# Mutating a minibinder against a Streptomyces protein

The target was a putative T7SS-secreted protein from Streptomyces.

Target sequence: MAELGETSDPRALVPGNPDSLTTTAQSLLAYGDVLVEAGEGLAKIDTVDGWRGPAGDAFRDRFHGQPARWTEAGNEFHAAANALYDYLHTLRAAQQRAAEAISRYARGEAATANAKNAHDRQVTEARGKGDNTEIPFDSEGRALKRLCG

Starting binder: MSEEIKEILKELEENLKSLKKAIASLADTVENGEMDEESLKKLKAIIDFLDTLHDDMMSDRKEVKKEV

Predicted complex (target, then binder):
Amino acid sequence: MAELGETSDPRALVPGNPDSLTTTAQSLLAYGDVLVEAGEGLAKIDTVDGWRGPAGDAFRDRFHGQPARWTEAGNEFHAAANALYDYLHTLRAAQQRAAEAISRYARGEAATANAKNAHDRQVTEARGKGDNTEIPFDSEGRALKRLCG
Amino acid sequence: MSEEIKEILKELEENLKSLKKAIASLADTVENGEMDEESLKKLKAIIDFLDTLHDDMMSDRKEVKKEV
């Protein structure tokens, strides 16, 4: 994991891919709907009259509860999607805070650099204006700007 | 046994195979995800429940297929 000041990418400070998690959560919701529809299709087993006798009776006895099981499976995929949504919202918020920290750090570094450059220019100009007996030596063309503060 | 029952059993088998793949895909997401401990605990509990549900439904299908 990177440290603040070592990167401009919030995901280096707070790893994770919310867009991928969003896609996964959406797929889980859609699949949960498919499972519910499968359960609704199974509820029509009682309309199959061509299978009579002990084997048909055993089939119906075993499968009469299947629609509810498929609905429950669908609900659990929805629960998984909701858990992913809760986590990805936390992850997005953390990455946004990392982006804000990176931005605050970059502004502080720029302000420090500008203050140093302005100070260096003021020192150079003061030496050039200070005294004719101390003939100013030219800097190597450094154009620096000092920031106040 | 009617062709309609054979088709229903075939569809059930295909749907159970799809469910098993979806559970495995969810498990892979949990294992490869950098999620917090609370989220991992919730998702692992859901995966365990889905595995149990799938196994029960598959067992019921196997028992009925023996009668056919």
């Amino acid at each position: 994991m990177a440290e603040l000041g070592e990167t401009s990418d919030p995901r280096a400070l707070v790893p994770g891919n919310p867009d991928s998690l969003t896609t996964t959560a959406q797929s889980l919701l859609a699949y949960g709907d498919v499972l519910v529809e499968a359960g609704e299709g199974l509820a029509k087993i009682d309309t199959v009259d061509g299978w009579r006798g002990p084997a048909g009776d055993a089939f119906r006895d075993r499968f009469h509860g299947q629609p509810a099981r498929w609905t429950e499976a669908g609900n659990e995929f929805h629960a998984a999607a909701n858990a992913l949504y809760d986590y990805l919202h936390t992850l997005r918020a953390a990455q946004q805070r990392a982006a804000e920290a990176i931005s605050r750090y970059a502004r502080g570094e720029a302000a420090t650099a500008n203050a140093k450059n302005a100070h260096d220019r003021q020192v150079t100009e003061a030496r050039g204006k200070g005294d004719n007996t101390e003939i100013p030596f030219d800097s190597e063309g450094r154009a620096l700007k000092r920031l106040c503060g | 046994m009617s062709e309609e029952i054979k088709e229903i059993l075939k569809e059930l088998e295909e749907n159970l195979k799809s469910l098993k793949k979806a559970i495995a895909s969810l498990a892979d997401t949990v294992e490869n995800g950098e999620m917090d401990e609370e989220s991992l605990k919730k998702l692992k509990a859901i995966i365990d429940f889905l595995d149990t549900l799938h196994d029960d439904m598959m067992s019921d299908r196997k028992e009925v297929k023996k009668e056919v």

All structures and binding effects here were predicted rather than measured.

## 1. Binder Glu67

With lysine in place of Glu67, the binder was predicted to hold the target more loosely than the running best, the starting design. The second-helix glutamate had only grazed the target's Ala55 and Ala58. The candidate could not be placed reliably, and those faint contacts did not explain why.

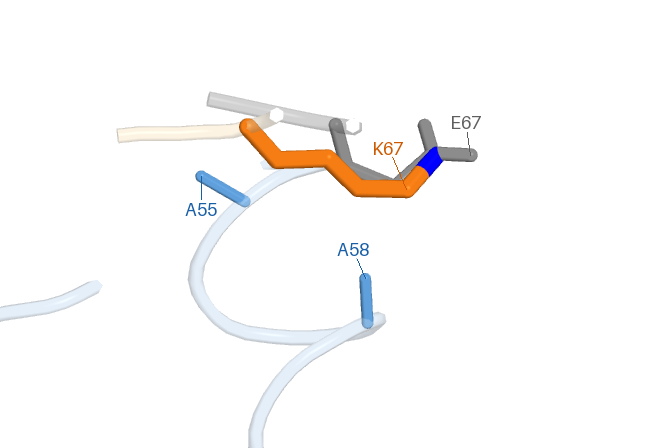
Lysine (orange) in place of Glu67 (gray), near the target's Ala55 and Ala58 (blue). The close-ups each come from a single predicted structure, whose polar contacts are dashed; the text counts only contacts that most of the models share.

## 2. Binder Met35 and Met57

In a word, the prediction for leucine in place of Met35 and serine in place of Met57 was worse. Loop residue Met35 had rested against the target's Leu84 and Tyr87, and Met57 against its Gln66, Arg69 and Trp70. No dependable arrangement emerged. Serine may have been too small, but either mutation could have been responsible.

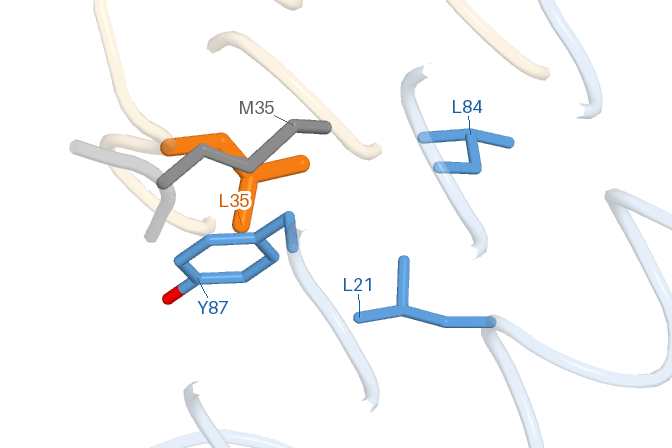
Leucine in place of Met35, overlaid on the earlier pose, with the target's Leu21, Leu84 and Tyr87.

## 3. Binder Ser25 and Ser39

Leucine in place of Ser25, with threonine in place of Ser39, brought a predicted gain in binding. First-helix Ser25 had lacked a steady partner, whereas leucine reached the target's Thr24. Threonine kept serine's contact with the target's Tyr87. Added nonpolar surface may have helped, though neither mutation was tested alone. Both were carried forward.

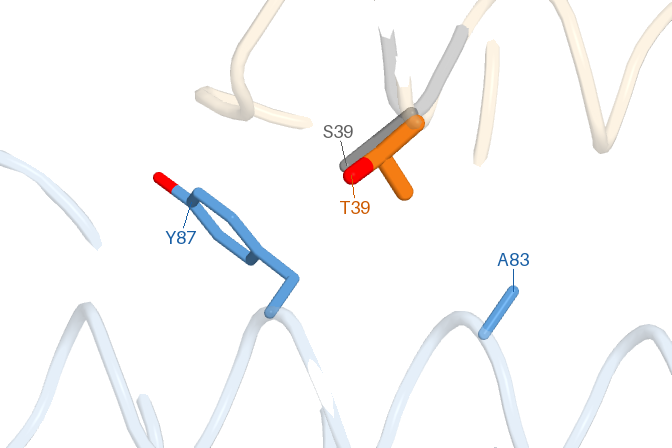
Threonine in place of Ser39, with the target's Ala83 and Tyr87.

## 4. Binder Leu43 and Glu63

After valine went in place of Leu43 and isoleucine in place of Glu63, the predicted hold was far looser than the running best's. Leu43 had lain against the target's Ala80 and Leu84, and Glu63 had formed a salt bridge with its Arg62. The candidate's placement was uncertain. Valine has less reach and isoleucine has no charge, so either could have mattered.

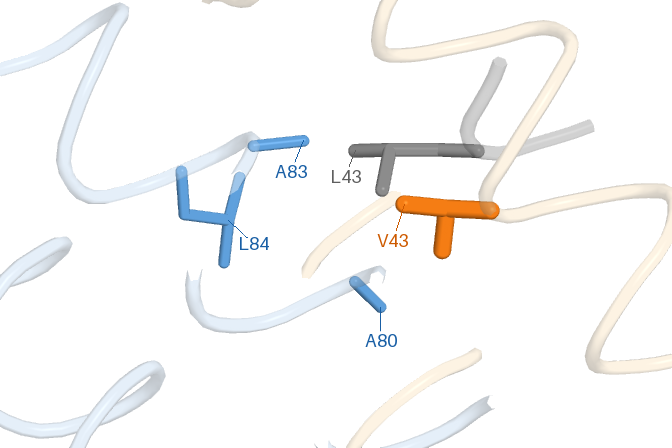
Valine in place of Leu43, with the target's Ala80, Ala83 and Leu84.

## 5. Binder Leu19 and Ile46

My verdict on methionine in place of Leu19 and leucine in place of Ile46, going by the prediction, was worse. Methionine kept the target's Phe77 and added its Leu35, but a backbone hydrogen bond to its Tyr31 disappeared. Leu46 met the same target residues as isoleucine: Glu76, Ala79 and Ala80. These similar contacts left the cause unclear.

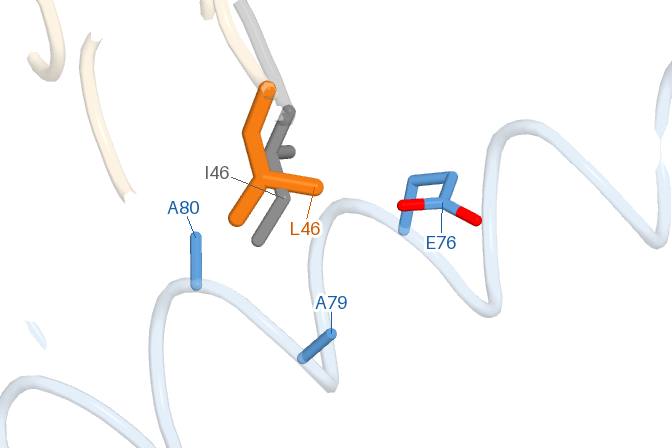
Leucine in place of Ile46, with the target's Glu76, Ala79 and Ala80.

## 6. Binder Leu16 and Leu43

Lysine in place of Leu16, with tyrosine in place of Leu43, caused a large predicted loss. The leucines had touched the target's Trp70 and its Ala80 and Leu84, respectively, and the candidate found no trustworthy pose. Smaller and larger replacements for Leu43 had now both accompanied steep losses, suggesting a size preference, though neither was isolated.

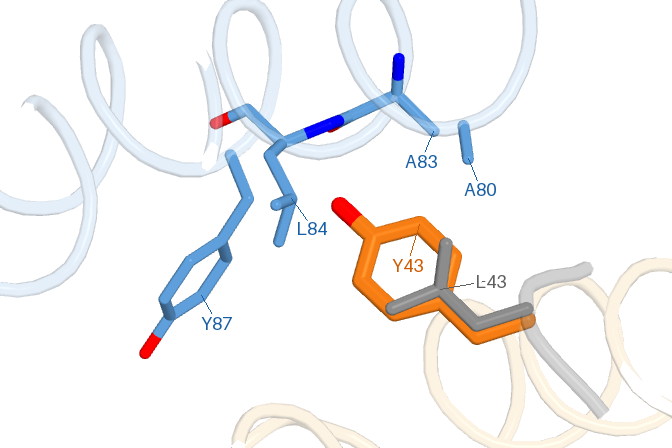
Tyrosine in place of Leu43, overlaid on the earlier pose, with the target's Ala80, Ala83, Leu84 and Tyr87.

## 7. Binder Ile46

With lysine in place of Ile46, the binder was expected to hold about as tightly as the running best. Lysine retained the target's Ala79 and Ala80 and turned contact with its Glu76 into a salt bridge. Binder Thr39, however, lost the target's Tyr87, so gains and losses may have cancelled. The mutation was not kept.

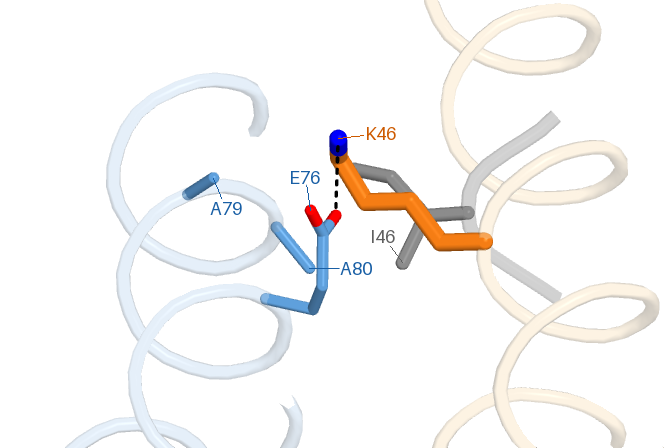
Lysine in place of Ile46, with the target's Glu76, Ala79 and Ala80.

## 8. Binder Leu16 and Leu53

I would sum up glutamate in place of Leu16 and arginine in place of Leu53 as neutral in the prediction. Glutamate still touched the target's Trp70. Arginine gave up the target's Ala73 and paired with its Glu72, but sat near its like-charged Arg69, which lost a salt bridge to binder Asp56. Attraction and repulsion perhaps balanced, and neither mutation was retained.

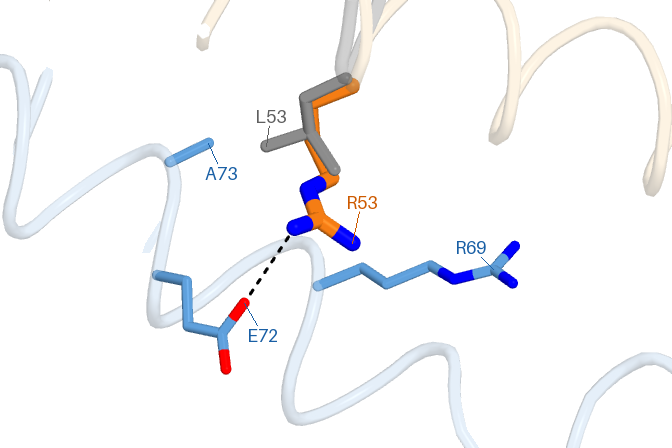
Arginine in place of Leu53, with the target's Arg69, Glu72 and Ala73.

## 9. Binder Met1 and Asp60

For tyrosine in place of Met1 and glutamate in place of Asp60, the computed consequence was weaker binding. Tyrosine gave the binder's tip a new contact with the target's Trp51. Asp60 had touched the target's Phe63, hydrogen-bonded to its Gln66 and paired with its Arg69; glutamate merely brushed its Arg62 and Gln66. The longer side chain may have spoiled that polar geometry.

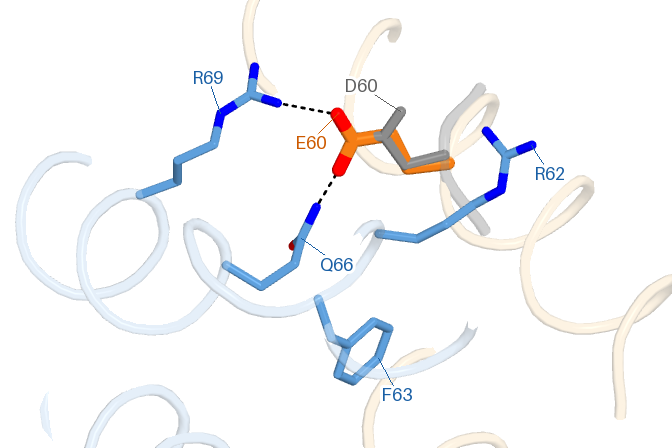
Glutamate in place of Asp60, with the target's Arg62, Phe63, Gln66 and Arg69.

## 10. Binder Ala22

With glycine in place of Ala22, the binder was predicted to hold more tightly than the running best. Alanine had pressed against the target's Tyr31 and Phe77, which glycine only skimmed. Binder Asn15, Lys21 and Leu25 gained the target's Ala38, Tyr31 and Ser27, respectively, although binder Glu63 lost its salt bridge. Glycine usually destabilizes helices, but removing a methyl group may have let this one settle closer. The mutation was carried forward.

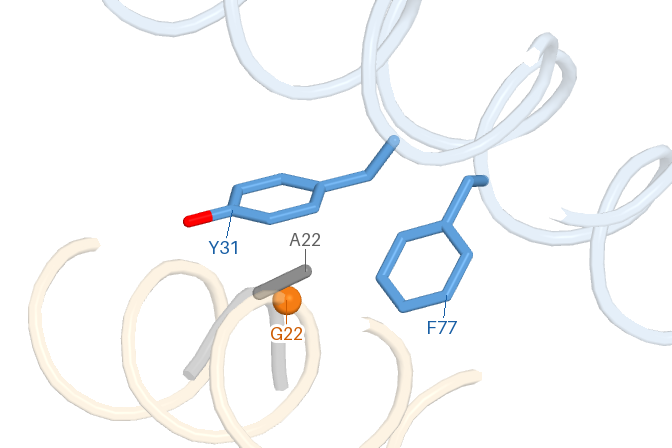
Glycine in place of Ala22, with the target's Tyr31 and Phe77.

## 11. Binder Leu53 and Val68

One word for the prediction on phenylalanine in place of Leu53 and leucine in place of Val68 was better. Leu53 had by then touched only the target's Ala73; the broader ring also reached its Arg69 and Trp70. At the binder's end, leucine met the target's Ala55, where valine had no lasting contact. Either extension could have helped, and both joined the running best.

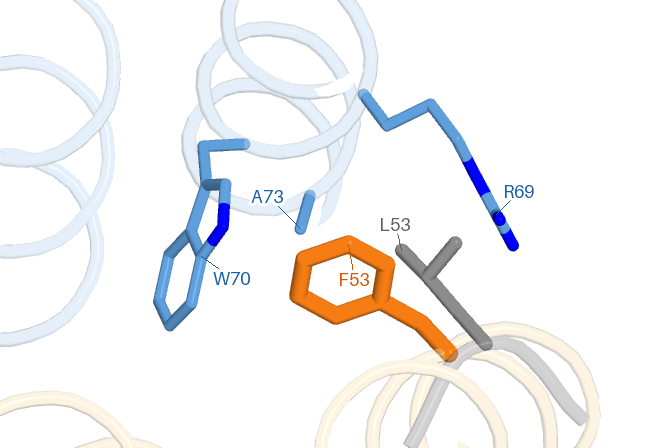
Phenylalanine in place of Leu53, with the target's Arg69, Trp70 and Ala73.

## 12. Binder Leu25 and Leu26

Isoleucine in place of Leu25, with asparagine in place of Leu26, produced a large loss in predicted binding. Leu25 had covered the target's Thr24, Leu28 and Tyr31, and Leu26 its Leu28 and Phe77. Neither replacement held a steady contact, and the binder shifted. Polar asparagine plausibly suited this greasy patch poorly.

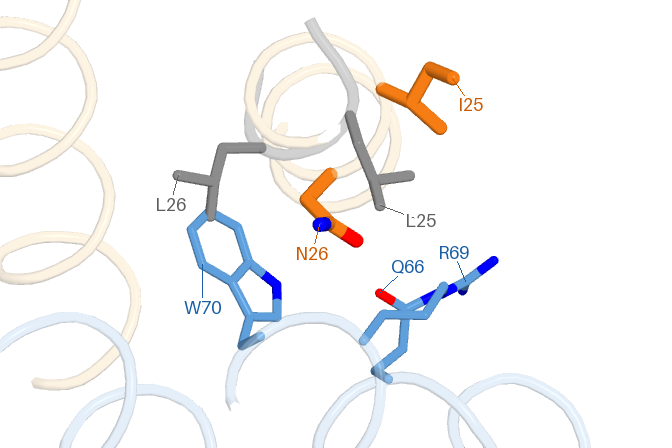
Isoleucine and asparagine in place of Leu25 and Leu26, with the earlier binder overlaid on this candidate's pose and the target's Gln66, Arg69 and Trp70.

## 13. Binder Leu12 and Leu16

After tyrosine went in place of Leu12 and methionine in place of Leu16, the modelled hold was about as tight as the running best's. Tyrosine kept the target's Phe63 and Trp70 and added its Leu42, while methionine stayed against that tryptophan. Binder Glu4 lost its hydrogen bond to the target's Trp51, perhaps offsetting the gain. Neither mutation was kept.

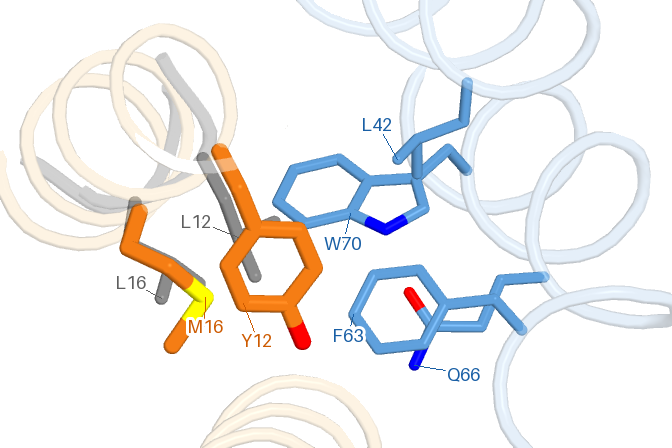
Tyrosine and methionine in place of Leu12 and Leu16, with the target's Leu42, Phe63, Gln66 and Trp70.

## 14. Binder Leu12 and Glu67

My summary of the prediction for tyrosine in place of Leu12 and isoleucine in place of Glu67 was neutral. Tyrosine again reached the target's Leu42 and also hydrogen-bonded to its Gln66. Isoleucine exchanged the target's Pro54 for its Trp51, keeping its Ala55 and Ala58. Binder Glu4 again lost its hydrogen bond, and the running best stood.

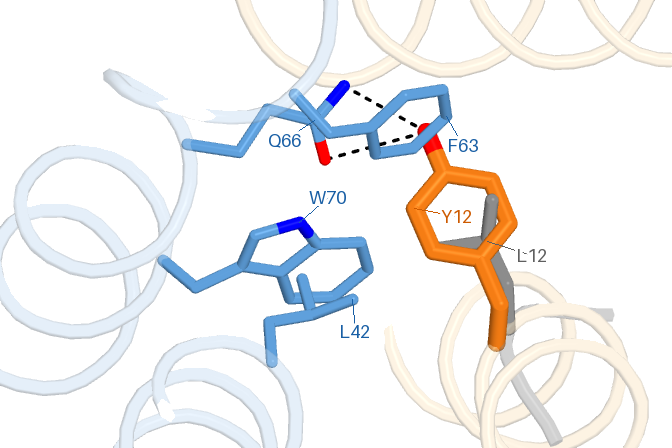
Tyrosine in place of Leu12, with the target's Leu42, Phe63, Gln66 and Trp70.

## 15. Binder Leu26

For lysine in place of Leu26, the predicted result was a large loss. Leucine had nestled against the target's Leu28 and Phe77, and the candidate had no credible placement. Burying a charge there would probably be costly. Like asparagine earlier, lysine pointed to a need for a nonpolar residue, this time as a lone mutation.

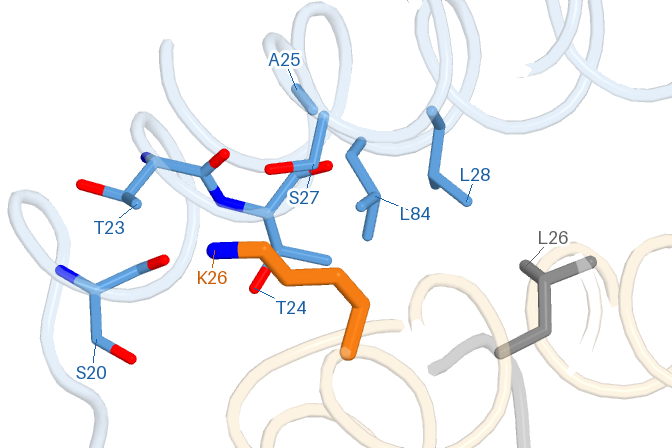
Lysine in place of Leu26, overlaid on the earlier pose, with the target's Thr24, Ser27, Leu28 and Leu84.

## 16. Binder Met1 and Leu25

With glutamine in place of Met1 and isoleucine in place of Leu25, the binder was predicted to hold about as tightly as the running best. Glutamine stayed against the target's Trp51 and hydrogen-bonded to its Arg52 backbone. Isoleucine lost the target's Thr24 but kept its Leu28 and Tyr31. This tolerance further implicated asparagine in candidate 12. Neither mutation was retained.

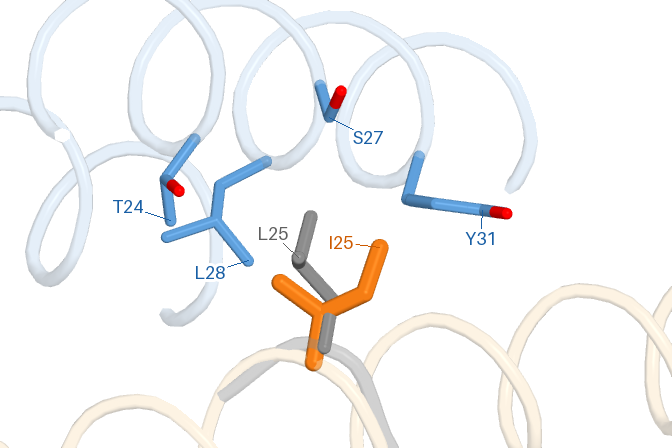
Isoleucine in place of Leu25, with the target's Thr24, Ser27, Leu28 and Tyr31.

## 17. Binder Glu67 and Leu68

In a word, tyrosine in place of Glu67 and valine in place of Leu68 were predicted to be neutral. Tyrosine kept glutamate's contacts with the target's Pro54, Ala55 and Ala58, while valine scarcely reached that Ala55. This hinted that Phe53 had mattered more in candidate 11, though tyrosine could have compensated here. The running best was unchanged.

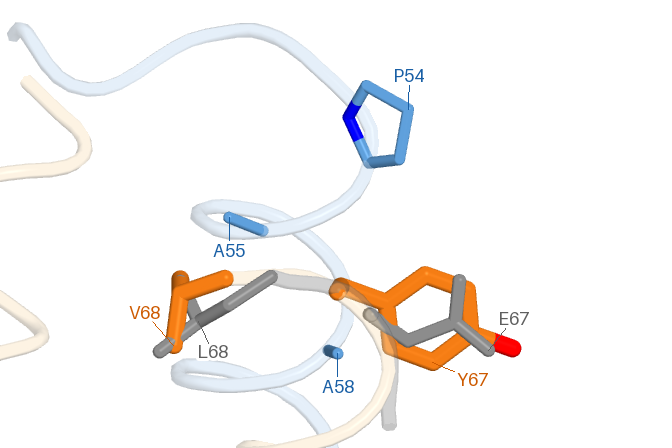
Tyrosine and valine in place of Glu67 and Leu68, with the target's Pro54, Ala55 and Ala58.

## The overall best

Candidate 11, carrying Gly22, Leu25, Thr39, Phe53 and Leu68, had a confidently modelled interface and was predicted to bind far better than the starting design.

Final binder: MSEEIKEILKELEENLKSLKKGIALLADTVENGEMDEETLKKLKAIIDFLDTFHDDMMSDRKEVKKEL

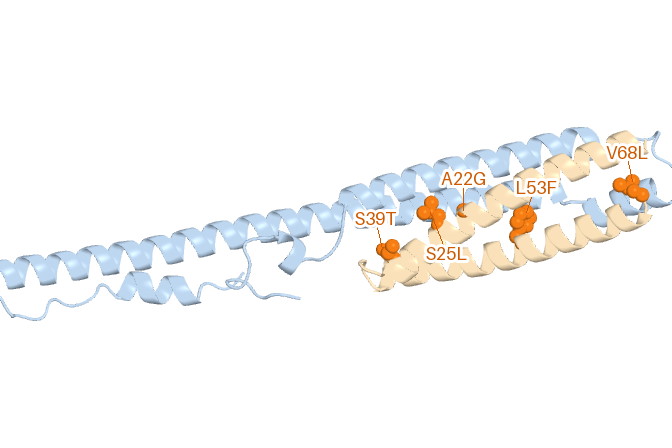
The final complex, with the target pale blue, the binder pale orange and mutated side chains as orange spheres.

## What this target wants

The predictions favored nonpolar side chains along both binder helices. The clearest case was Leu26, against the target's Leu28 and Phe77. Nearby, they favored glycine at binder position 22 and, less certainly, leucine or isoleucine at 25. Binder Leu12, Phe53 and Met57 surrounded the target's Trp70, while Met35 and Leu43 covered its Leu84 and Ala80, respectively. Among polar contacts, the predictions appeared to favor short, acidic Asp60 beside the target's Arg62 and Gln66.

They argued against polar or charged residues at binder position 26, lysine at 67 and, tentatively, resizing Leu43 or shrinking Met57. Binder positions 12, 16 and 46 accepted some variety, but extra salt bridges or hydrogen bonds did not by themselves improve predicted binding.